The target is DNA primase DnaG from Nanoarchaeum equitans.

Target sequence: MAKFAPVQYKYIIKAEFEIDGIVDREDIIGAIFGQTEGLLGMELDLRELQKQGKLGRIEVEYKRVGNKTIGTITIPTSLKAVETSLIAAAIETVDRVGPAKARFRVKEIVDVRSSKREYIRNRAKELFVQLLSKTAPDIEELRRELEEAYYSKQLIEYGEEKLPAGPLVEKSDEIILVEGRADVVNLVKHGILNVLGMNGINIPKSVVELSKRKKVTLFIDGDRGGELVLRNLLAAGADIDYVAVAPPGREVEELTNKEILKALKSKIPLEQYIKNLRISINNDENKEKYKELLSKVFDTKKAIVFDEQFNIIDEKPLEEIDKLPSAYGIAIDKILDNETYAKIKGKYQLILALDSNVNAQERVITLKDIQ

Starting nanobody (numbered sequentially, like the target): EVQLVESGGGVVQPGGSLRLSCAASGFSFSSYYLYWYRQAAGIERELIAQISRGGETNYVDSVKGRFTISRDNSENTMYLQMNSLRAEDTGLYYCAAKSYLYGFNPQLYEYWGQGTLVTVSS

Computed backbone of the complex, before any changes:
């Protein structure tokens, strides 16, 4: 080992242990590696991290007290605070050294490079996450929670609605518009700083006004929820220039850096995106059935419910729409508005209407969509 | 088949000596922590000596200085040298071997002998 090289470690994990028996030093180290294997996935495997030089040598000091072995371990790491806290938590799960029962407790995590105040703040957040881990689902969810806490301090508030935003949203000529706070955090994490979030389906006035001044790319999830966001923005009068779409079945908030960059590079003009949506409907195997059903209700003032084979089950005047049975789908001779939707919500998987003014959770196909 | 077999027990006068042996078959001692236990009539089995894989030893106070545990991994055998024997050392002496496997399905492996009788009487 070289006598001197600048220490590149960021944190030092210090833990205490008590072992109910006499054990060899190498078995203390072996238990730490052996009992944490697989707990944190391949990316945070302690043997791999040590092989990569990201985890230093585990130093062990101990003494014999009666039939017990009591001591401390010290583990230097060049990892970030999030990963260091996960490793420290994993070490506390070690309950055997060789055949003997053991108890490990993290005494402290020393931040080599930051002030005491920053250390206390970061450690308090990490210890809070440790308390939750006894009931927490999986490691990926915990990683997301820690990263959100870390990166959300980099956000600013935009407009009267106090919208989540990246720090460059005011200075940039171009804006990436996303649905919510989690999307903003993920983009900021990956270096996209000209991002603005909205608070769900309700379109903020500040977003509409900003869209008239700046070039806007709407970055939406790869499912039907993204189409609803776009429709609401357009109905509110927002001036959207481009659309970027997450991969099929993926949400913007969960994308990797590579996926984000690819989606943004593959953005298309709004007009082309709308055109592509119409082509996709034209290729639907059931398009002619949709046309037929809409044609049957057109100018009748009625609603028709149908099964998965597109056979009509029941038919009633629009005034009695709430008396129609649940079915696969419904076709109505009107524009789908909030009043009508409240009467049919959750009863059907598919809604055929003349047009739509609402954000239905079900699939909605209109005359415009099938022309 | 996995076995531990103790030998060397017998009748001895107070102040005498005995050497107990514990031989393993079907597995290697080299990966195991080794133990001697003693059970007197009507009393719970008690740990009296242990030796780690690396040869570190520990004893209960009542036998410290009189008993010596050792291991010979090449012979797959553990020993207990008992000197200055007392009447209260009378009992059934067991050897045990323990090891712990880590991983997704962790297991404690524990093997026990059937015991060898030591009687200290005049």
């Amino acid at each position: 080992m070289a006598k001197f090289a600048p220490v590149q470690y960021k944190y030092i994990i210090k833990a205490e242990f008590e072992i109910d028996g006499i054990v060899d030093r190498e078995d203390i180290i072996g238990a730490i590696f052996g009992q944490t294997e697989g707990l944190l996935g391949m990316e945070l495997d302690l043997r791999e991290l040590q092989k990569q030089g990201k985890l230093g040598r585990i130093e062990v000091e101990y003494k014999r007290v009666g039939n017990k072995t009591i001591g401390t371990i010290t583990i230097p790491t060049s990892l970030k605070a999030v990963e260091t806290s996960l490793i420290a938590a994993a070490i506390e799960t070690v309950d055997r050294v060789g055949p003997a029962k053991a108890r490990f407790r993290v005494k402290e995590i020393v931040d080599v490079r930051s002030s005491k105040r920053e250390y206390i703040r970061n450690r308090a957040k990490e210890l809070f996450v440790q308390l939750l881990s006894k009931t927490a689902p999986d490691i990926e969810e915990l990683r997301r929670e820690l990263e959100e806490a870390y990166y959300s301090k980099q956000l600013i508030e935009y407009g009267e609605e106090k919208l989540p935003a990246g720090p460059l949203v005011e200075k940039s000529d171009e804006i990436i518009l996303v649905e919510g706070r989690a999307d903003v955090v993920n983009l900021v994490k990956h270096g996209i700083l000209n991002v603005l979030g909205m608070n769900g389906i309700n379109i903020p006035k500040s977003v509409v006004e900003l869209s008239k001044r700046k070039k806007v790319t709407l970055f939406i999830d790869g499912d039907r929820g993204g189409e609803l966001v776009l429709r609401n923005l357009l109905a509110a009068g927002a001036d959207i220039d481009y659309v970027a779409v997450a991969p099929p079945g993926r949400e913007v908030e969960e994308l990797t850096n590579k996926e984000i960059l690819k989606a943004l590079k593959s953005k298309i003009p709004l007009e082309q995106y709308i055109k592509n949506l119409r082509i996709s409907i034209n290729n639907d195997e059931n398009k002619e059935k949709y046309k037929e059903l809409l044609s049957k209700v057109f100018d009748t003032k009625k609603a028709i419910v149908f099964d998965e084979q597109f056979n009509i089950i029941d038919e009633k005047p629009l005034e009695e729409i709430d008396k129609l049975p649940s079915a696969y789908g419904i076709a109505i001779d009107k524009i789908l508005d909030n009043e009508t939707y409240a009467k049919i919500k959750g009863k059907y998987q598919l809604i055929l209407a003349l047009d739509s003014n609402v954000n239905a959770q079900e699939r909605v196909i209109t005359l415009k969509d099938i022309q | 088949e996995v076995q531990l077999v103790e030998s060397g027990g017998g009748v001895v006068q107070p102040g005498g000596s005995l050497r107990l042996s514990c031989a393993a078959s079907g597995f290697s001692f080299s990966s195991y922590y080794l133990y001697w236990y003693r059970q007197a009539a009507g009393i719970e089995r008690e740990l009296i000596a242990q030796i780690s894989r690396g040869g570190e030893t520990n004893y209960v106070d009542s036998v410290k200085g009189r008993f010596t545990i050792s291991r010979d991994n090449s012979e797959n055998t553990m020993y207990l040298q008992m000197n200055s024997l007392r009447a209260e050392d009378t009992g059934l002496y067991y050897c045990a071997a323990k090891s712990y496997l880590y991983g997704f399905n962790p297991q404690l492996y524990e093997y026990w002998g059937q015991g060898t009788l030591v009687t200290v009487s005049s």

Every structure and outcome here reflects a computed view of the interface, not a measurement at the bench.

Q: The first mutant is Q50S/L101T/F104W. The binder's Gln50 rests against target Ile22, its Leu101 has no lasting contact, and its Phe104 grazes target Gly38. Which way does affinity shift?

A: Neither way; predicted affinity is about unchanged, so the starting design remains the current lead. Ser50 only brushes target Ile22 and Asn67, the other two new residues find no stable partner, and binder Arg53 gains a salt bridge to target Glu26. None of the old side chains seems essential.

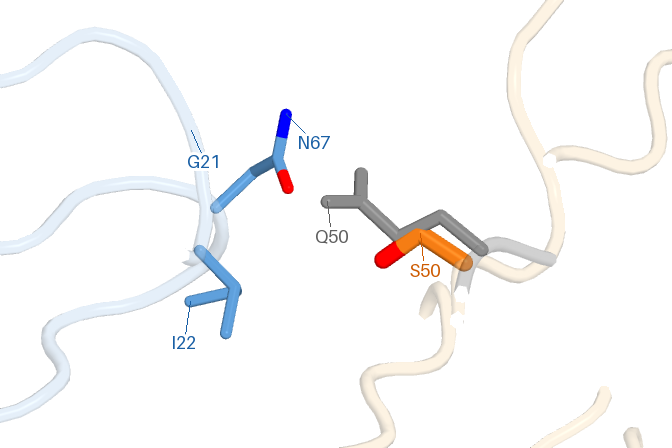
Q50S near target Gly21, Ile22 and Asn67, with the old side chain in gray, the new one in orange and target residues in blue. Throughout, dashed lines are the polar contacts of just the one model drawn; only those that persist from model to model count as bonds in the text.

Q: Q50Y/L101T/F104K changes the same positions, this time putting an aromatic ring where Gln50 meets target Ile22. Keep, cut or indifferent?

A: Indifferent; modelled binding is flat, and the current lead stays. Tyr50 lies against target Ile22 and hydrogen bonds to its backbone, while binder Thr101 and Lys104 make no regular contact. The pose also shifts, so the extra bond may come at a cost elsewhere.

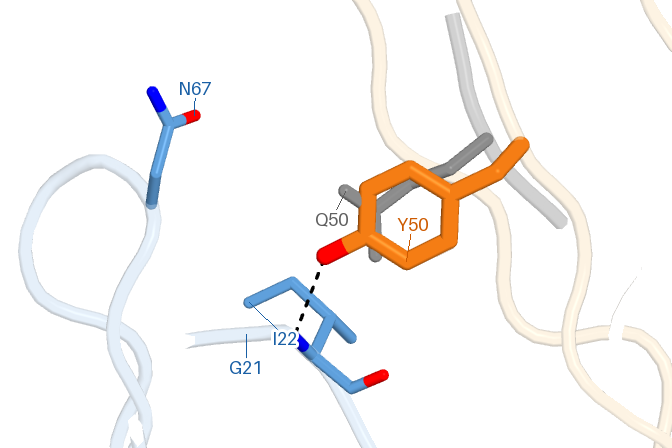
Q50Y beside target Gly21, Ile22 and Asn67.

Q: Binder Tyr33, in CDR1, touches target Val23, Asp27 and Pro99, and hydrogen bonds to Asp27 and the Asp24 backbone. Binder Ser52 also bonds to Asp24. Does Y33K/S52W strengthen or weaken the complex?

A: It weakens the predicted complex severely and is dropped. No reliable binding arrangement emerges. Lysine probably cannot reproduce tyrosine's flat surface and well-placed hydroxyl, and tryptophan may be too bulky beside target Asp24. Either could be responsible.

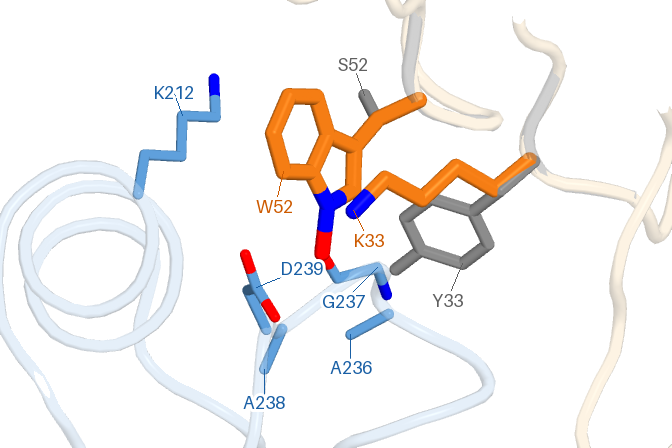
Y33K/S52W with the old binder laid onto the new pose, near target Lys212, Ala236 and Asp239.

Q: In CDR3, Leu101 has no regular partner, and Phe104 only skims target Gly38. Does L101T/F104K on its own do anything to binding at all?

A: Yes, it strengthens predicted binding, and this mutant becomes the current lead. Neither new side chain holds on to the target, so their contacts don't explain the gain. The same pair is neutral alongside Q50Y, which suggests that tyrosine offsets the benefit in that setting.

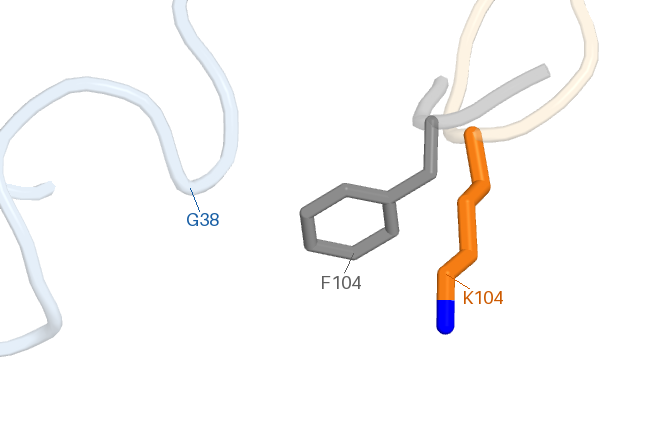
F104K shown with target Gly38.

Q: Binder Ser52 bonds to target Asp24. In CDR3, Lys98 meets target Pro99, Tyr100 covers target Arg96 and Gly98, and Tyr102 lies on the target helix at Ala31, Gly34 and Gln35 while bonding to the Gly98 backbone. In which direction does S52Y/K98F/Y100T/Y102S move affinity?

A: Steeply downward in the prediction, so the current lead stands. The binder finds no convincing placement. Two small side chains probably cannot fill the space the CDR3 tyrosines leave, though the new rings at 52 and 98 may share the blame.

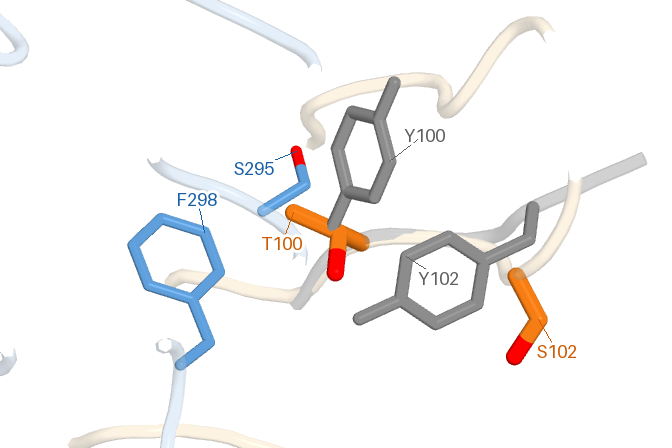
Y102S and Y100T with the old binder laid onto the new pose, near target Ser295 and Phe298.

Q: In the current lead's CDR2, Gln50 and Asn58 each touch target Ile22 and hydrogen bond to target Asn67, while Ser52 bonds to target Asp24. What's the call on Q50R/S52T/N58Y: keep, cut or indifferent?

A: Cut; binding is expected to worsen. Arg50 retains the glutamine's contacts, and Thr52 keeps the Asp24 bond while nestling against target Ile22, Val23 and Asp24. Tyr58 covers target Ile22, Gly66 and Asn67 but lacks the Asn67 bond. The contacts reveal no clear culprit, though a charged arginine may be costly beside a hydrophobic isoleucine.

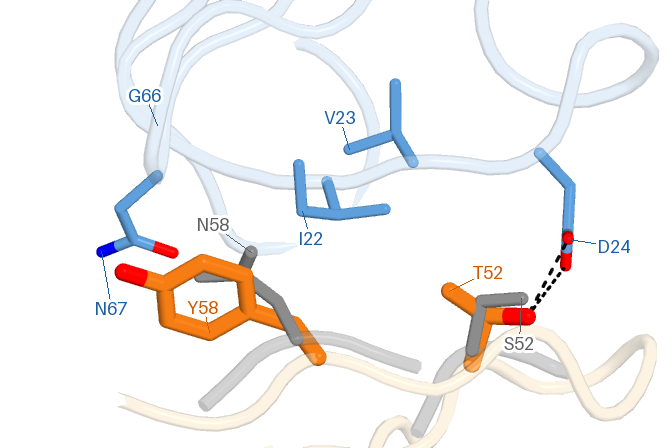
N58Y and S52T with target Ile22, Val23, Asp24, Gly66 and Asn67.

Q: Y32N/Q50S replaces binder Tyr32, which has no consistent target contact, and shortens Gln50, the partner of target Ile22 and Asn67. Is the complex stronger or weaker?

A: Probably weaker, though the prediction leaves some doubt, and the mutant is set aside. Ser50 no longer holds either partner. Binder Tyr102 also loses its bond to the target Gly98 backbone, and a new salt bridge from binder Arg53 to target Glu26 apparently fails to compensate.

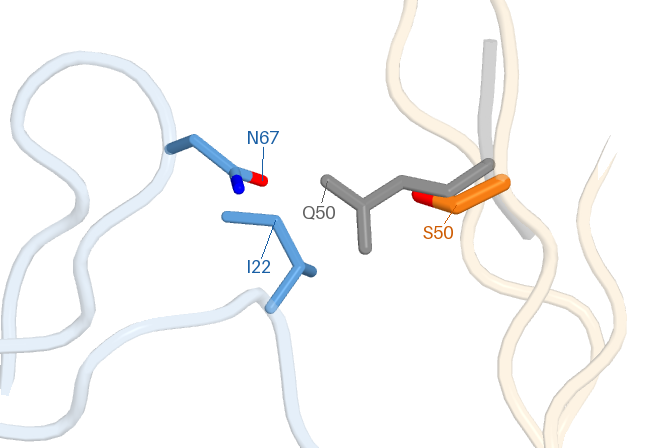
Q50S next to target Ile22 and Asn67.

Q: Q50S/E56Y combines the same shortening with a replacement of binder Glu56, which forms a salt bridge with target Arg64. Does it affect binding at all?

A: Not really; computed binding is about level, and the current lead is unchanged. Ser50 just grazes its neighbours, while Tyr56 leans on target Ile22 and Arg64. Binder Ser28 and Ser30 now meet target Leu168, and binder Ser31 meets target Leu193. The added packing may balance the lost polar contacts.

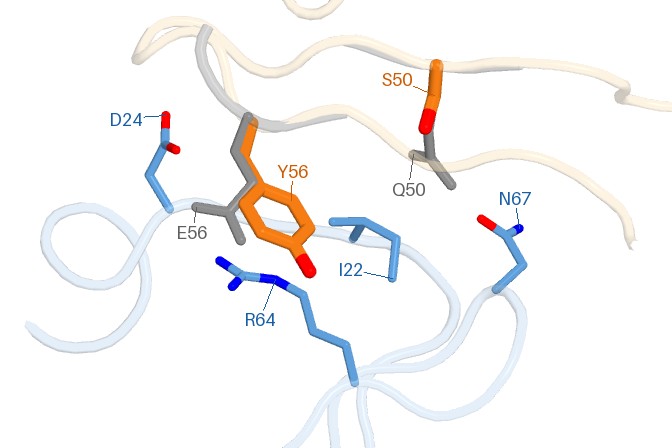
E56Y and Q50S with the old binder laid onto the new pose, near target Ile22, Asp24, Arg64 and Asn67.

Q: Binder Gln50 and Asn58 engage target Ile22 and Asn67, Ser52 and the Gly54 backbone bond to target Asp24, and Ser28 has no stable partner. Which way does S28T/Q50Y/S52T/G54S/N58Y shift affinity?

A: Upward; predicted affinity rises, and all five replacements enter the current lead. Tyr50 sits against target Ile22 and Asn67, hydrogen bonding to Asn67 and the Ile22 backbone, and Tyr58 spreads over those two and Gly66. Thr52 adds packing while keeping its bond to target Asp24, and Ser54 now bonds to that aspartate through both backbone and side chain. Thr28 stays uninvolved.

A carboxylate can accept several hydrogen bonds, so another small donor plausibly suits it. S52T/N58Y also appears in the unsuccessful Arg50 mutant, so the difference lies among positions 28, 50 and 54, but no single replacement can claim the gain.

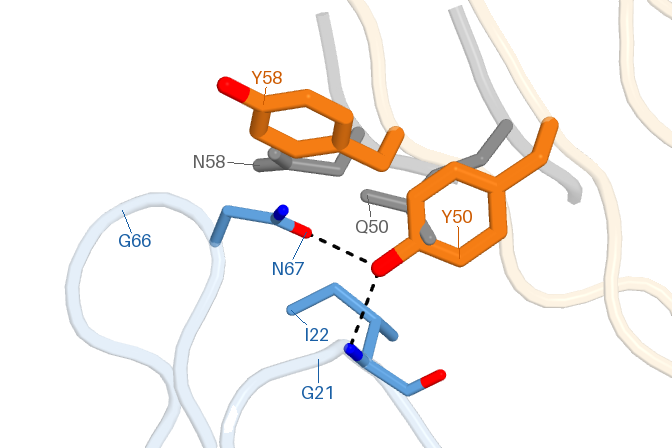
Q50Y and N58Y beside target Gly21, Ile22, Gly66 and Asn67.

Q: Y50S/T101R/L108E removes the binder ring bonded to target Ile22 and Asn67, replaces the unengaged Thr101, and puts an acid where Leu108 rests on target Pro99. Keep, cut or indifferent?

A: Keep; modelled binding improves slightly, making this the current lead. Glu108 lies against target Arg96 and forms a salt bridge with it. Ser50 hardly reaches target Asn67, and Arg101 has no lasting partner. The new charge pair may just outweigh the contacts given up, though it is never tried alone.

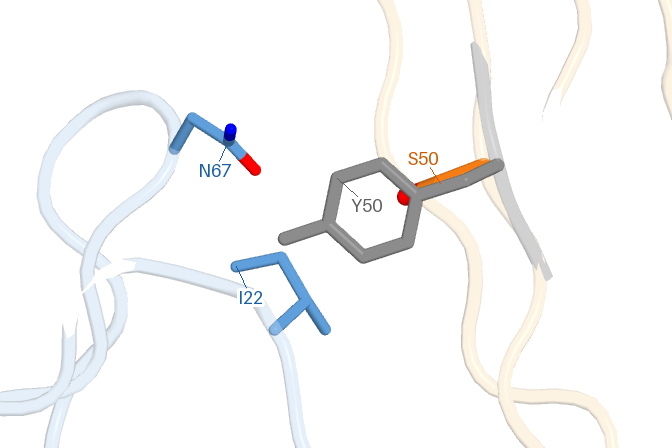
Y50S with the old binder laid onto the new pose, near target Ile22 and Asn67.

Q: Neither Leu34 in CDR1 nor Glu110 in CDR3 regularly touches the target. Does L34M/E110D strengthen or weaken the complex?

A: It is predicted to do neither and isn't carried forward. Both new residues stay out of the interface, although binder Glu56 gains packing against target Arg64. That fits conservative changes at positions with no direct role.

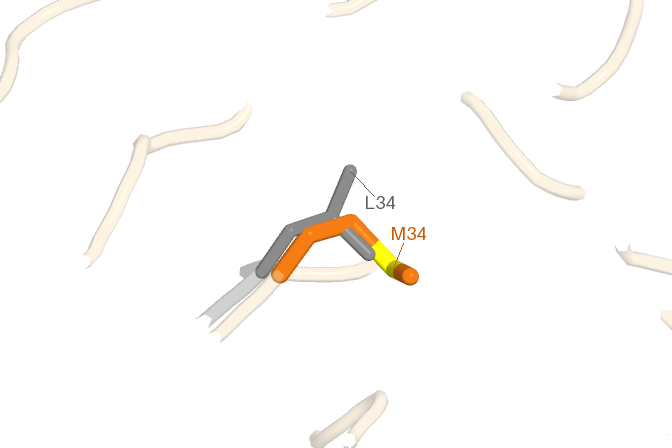
L34M, with no target residue close enough to be drawn.

Q: Binder Glu56 pairs with target Arg64, and binder Tyr58 covers target Ile22, Gly66 and Asn67. Does E56Q/Y58T make any difference?

A: Yes, it weakens computed binding and is discarded. Gln56 touches target Arg64 and hydrogen bonds to it and to Asp24, but the salt bridge is gone. Thr58 reaches only target Ile22. Binder Ser50 gains contact with Ile22, while binder Tyr100 slips off target Gly98. Either the lost charge or the smaller surface at 58 could matter.

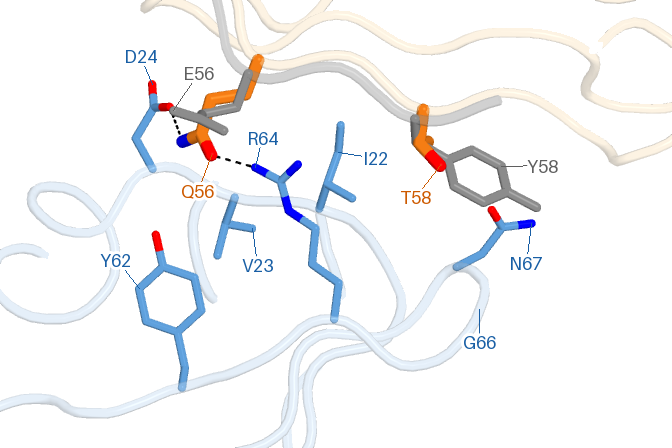
E56Q/Y58T with target Ile22, Asp24, Arg64, Gly66 and Asn67.

Q: L34M/G55D/E56Q again neutralizes the partner of target Arg64, and changes binder Leu34 and Gly55, neither of which has a regular contact. Where does affinity go?

A: Nowhere much; expected affinity is about the same, and the current lead remains. Gln56 still touches and hydrogen bonds to target Arg64, Met34 and Asp55 find no partner, and Tyr100 again leaves target Gly98. This points to Y58T as the likelier cause of the previous drop, unless Asp55 is making up for the missing charge.

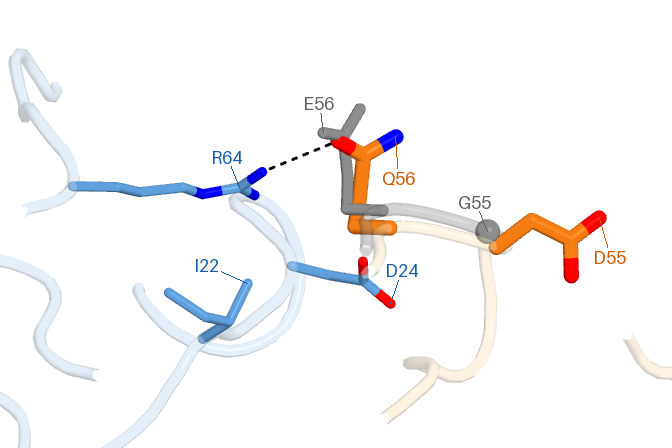
E56Q and G55D near target Ile22, Asp24 and Arg64.

Q: Binder Ser99 lightly brushes target Pro99, while binder Leu34 stays clear of the interface. Is L34M/S99R one to keep, cut or shrug at?

A: Cut; predicted binding is far worse, with no dependable pose. L34M appears in two neutral mutants, so S99R is the likely cause. Position 99 lies between the contacting binder residues Lys98 and Tyr100, where a long, positive side chain may crowd the loop or be repelled by target Arg96.

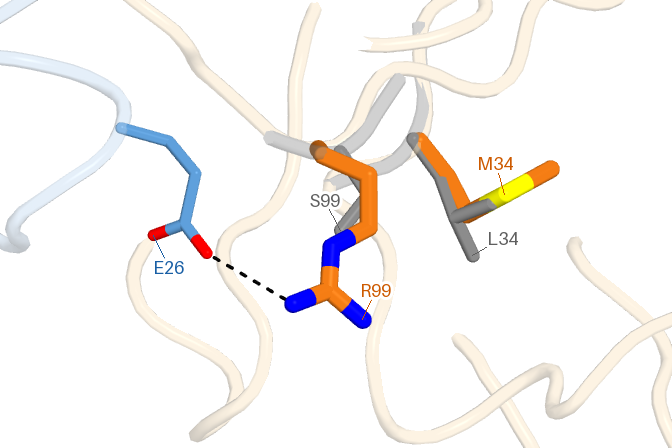
S99R and L34M with the old binder laid onto the new pose, near target Glu26.

Q: Binder Ser50 skims target Asn67, Arg101 is unengaged, and Glu108 pairs with target Arg96. Does S50M/R101T/E108L strengthen or weaken the complex?

A: Neither, by the prediction, so the current lead holds. Leu108 returns to target Pro99, Met50 settles against target Ile22, and Thr101 grazes target Glu292. Binder Lys104 and Asn105 also pick up contacts with target Asn311. Together these may make up for the lost salt bridge.

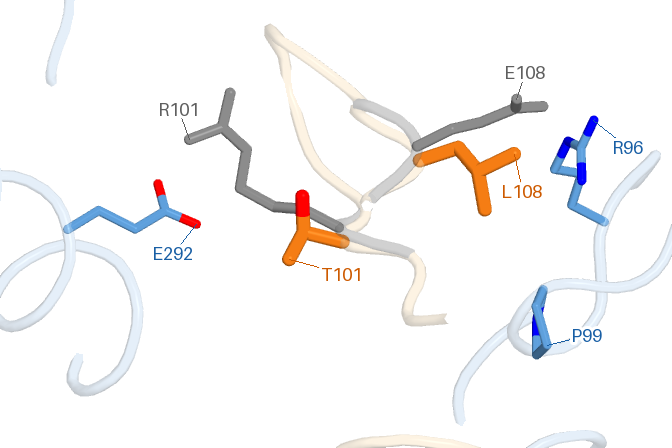
E108L and R101T with the old binder laid onto the new pose, near target Arg96, Pro99 and Glu292.

The best design overall is the tenth mutant, which carries S28T/Q50S/S52T/G54S/N58Y/L101R/F104K/L108E relative to the start. It is predicted to bind far better than the starting nanobody, with a confidently modelled interface.

Final sequence: EVQLVESGGGVVQPGGSLRLSCAASGFTFSSYYLYWYRQAAGIERELIASITRSGETYYVDSVKGRFTISRDNSENTMYLQMNSLRAEDTGLYYCAAKSYRYGKNPQEYEYWGQGTLVTVSS

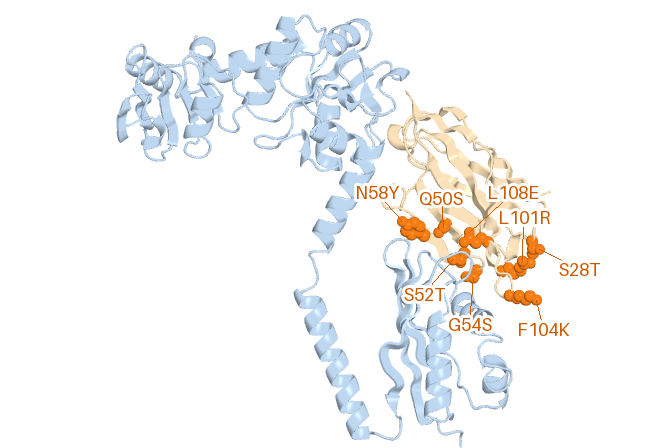
The whole final complex, with the target in pale blue, the binder in pale orange and side chains that differ from the start as orange spheres.

The predictions favor a binder that surrounds target Asp24 with small hydrogen bond donors, here Thr52 and Ser54, and meets target Asp27 with Tyr33 and Arg53. Tyrosines supply much of the packing: Tyr33 on target Val23 and Pro99, Tyr58 across target Ile22, Gly66 and Asn67, Tyr100 on target Arg96 and Gly98, and Tyr102 along the target helix. Binder Lys98 adds contact with target Pro99.

Glutamates at binder positions 56 and 108 complement target Arg64 and Arg96, though uncharged residues that keep contact can do about as well in some combinations. Position 50 accepts several side chains depending on its neighbours, and polar residues at 101 and 104 are favored as a pair without any clear contact.

The changes to avoid, as far as these combined replacements can show, are bulky rings at 52, arginine at 99 and possibly at 50, and the loss of the tyrosines at 33, 58, 100 and 102.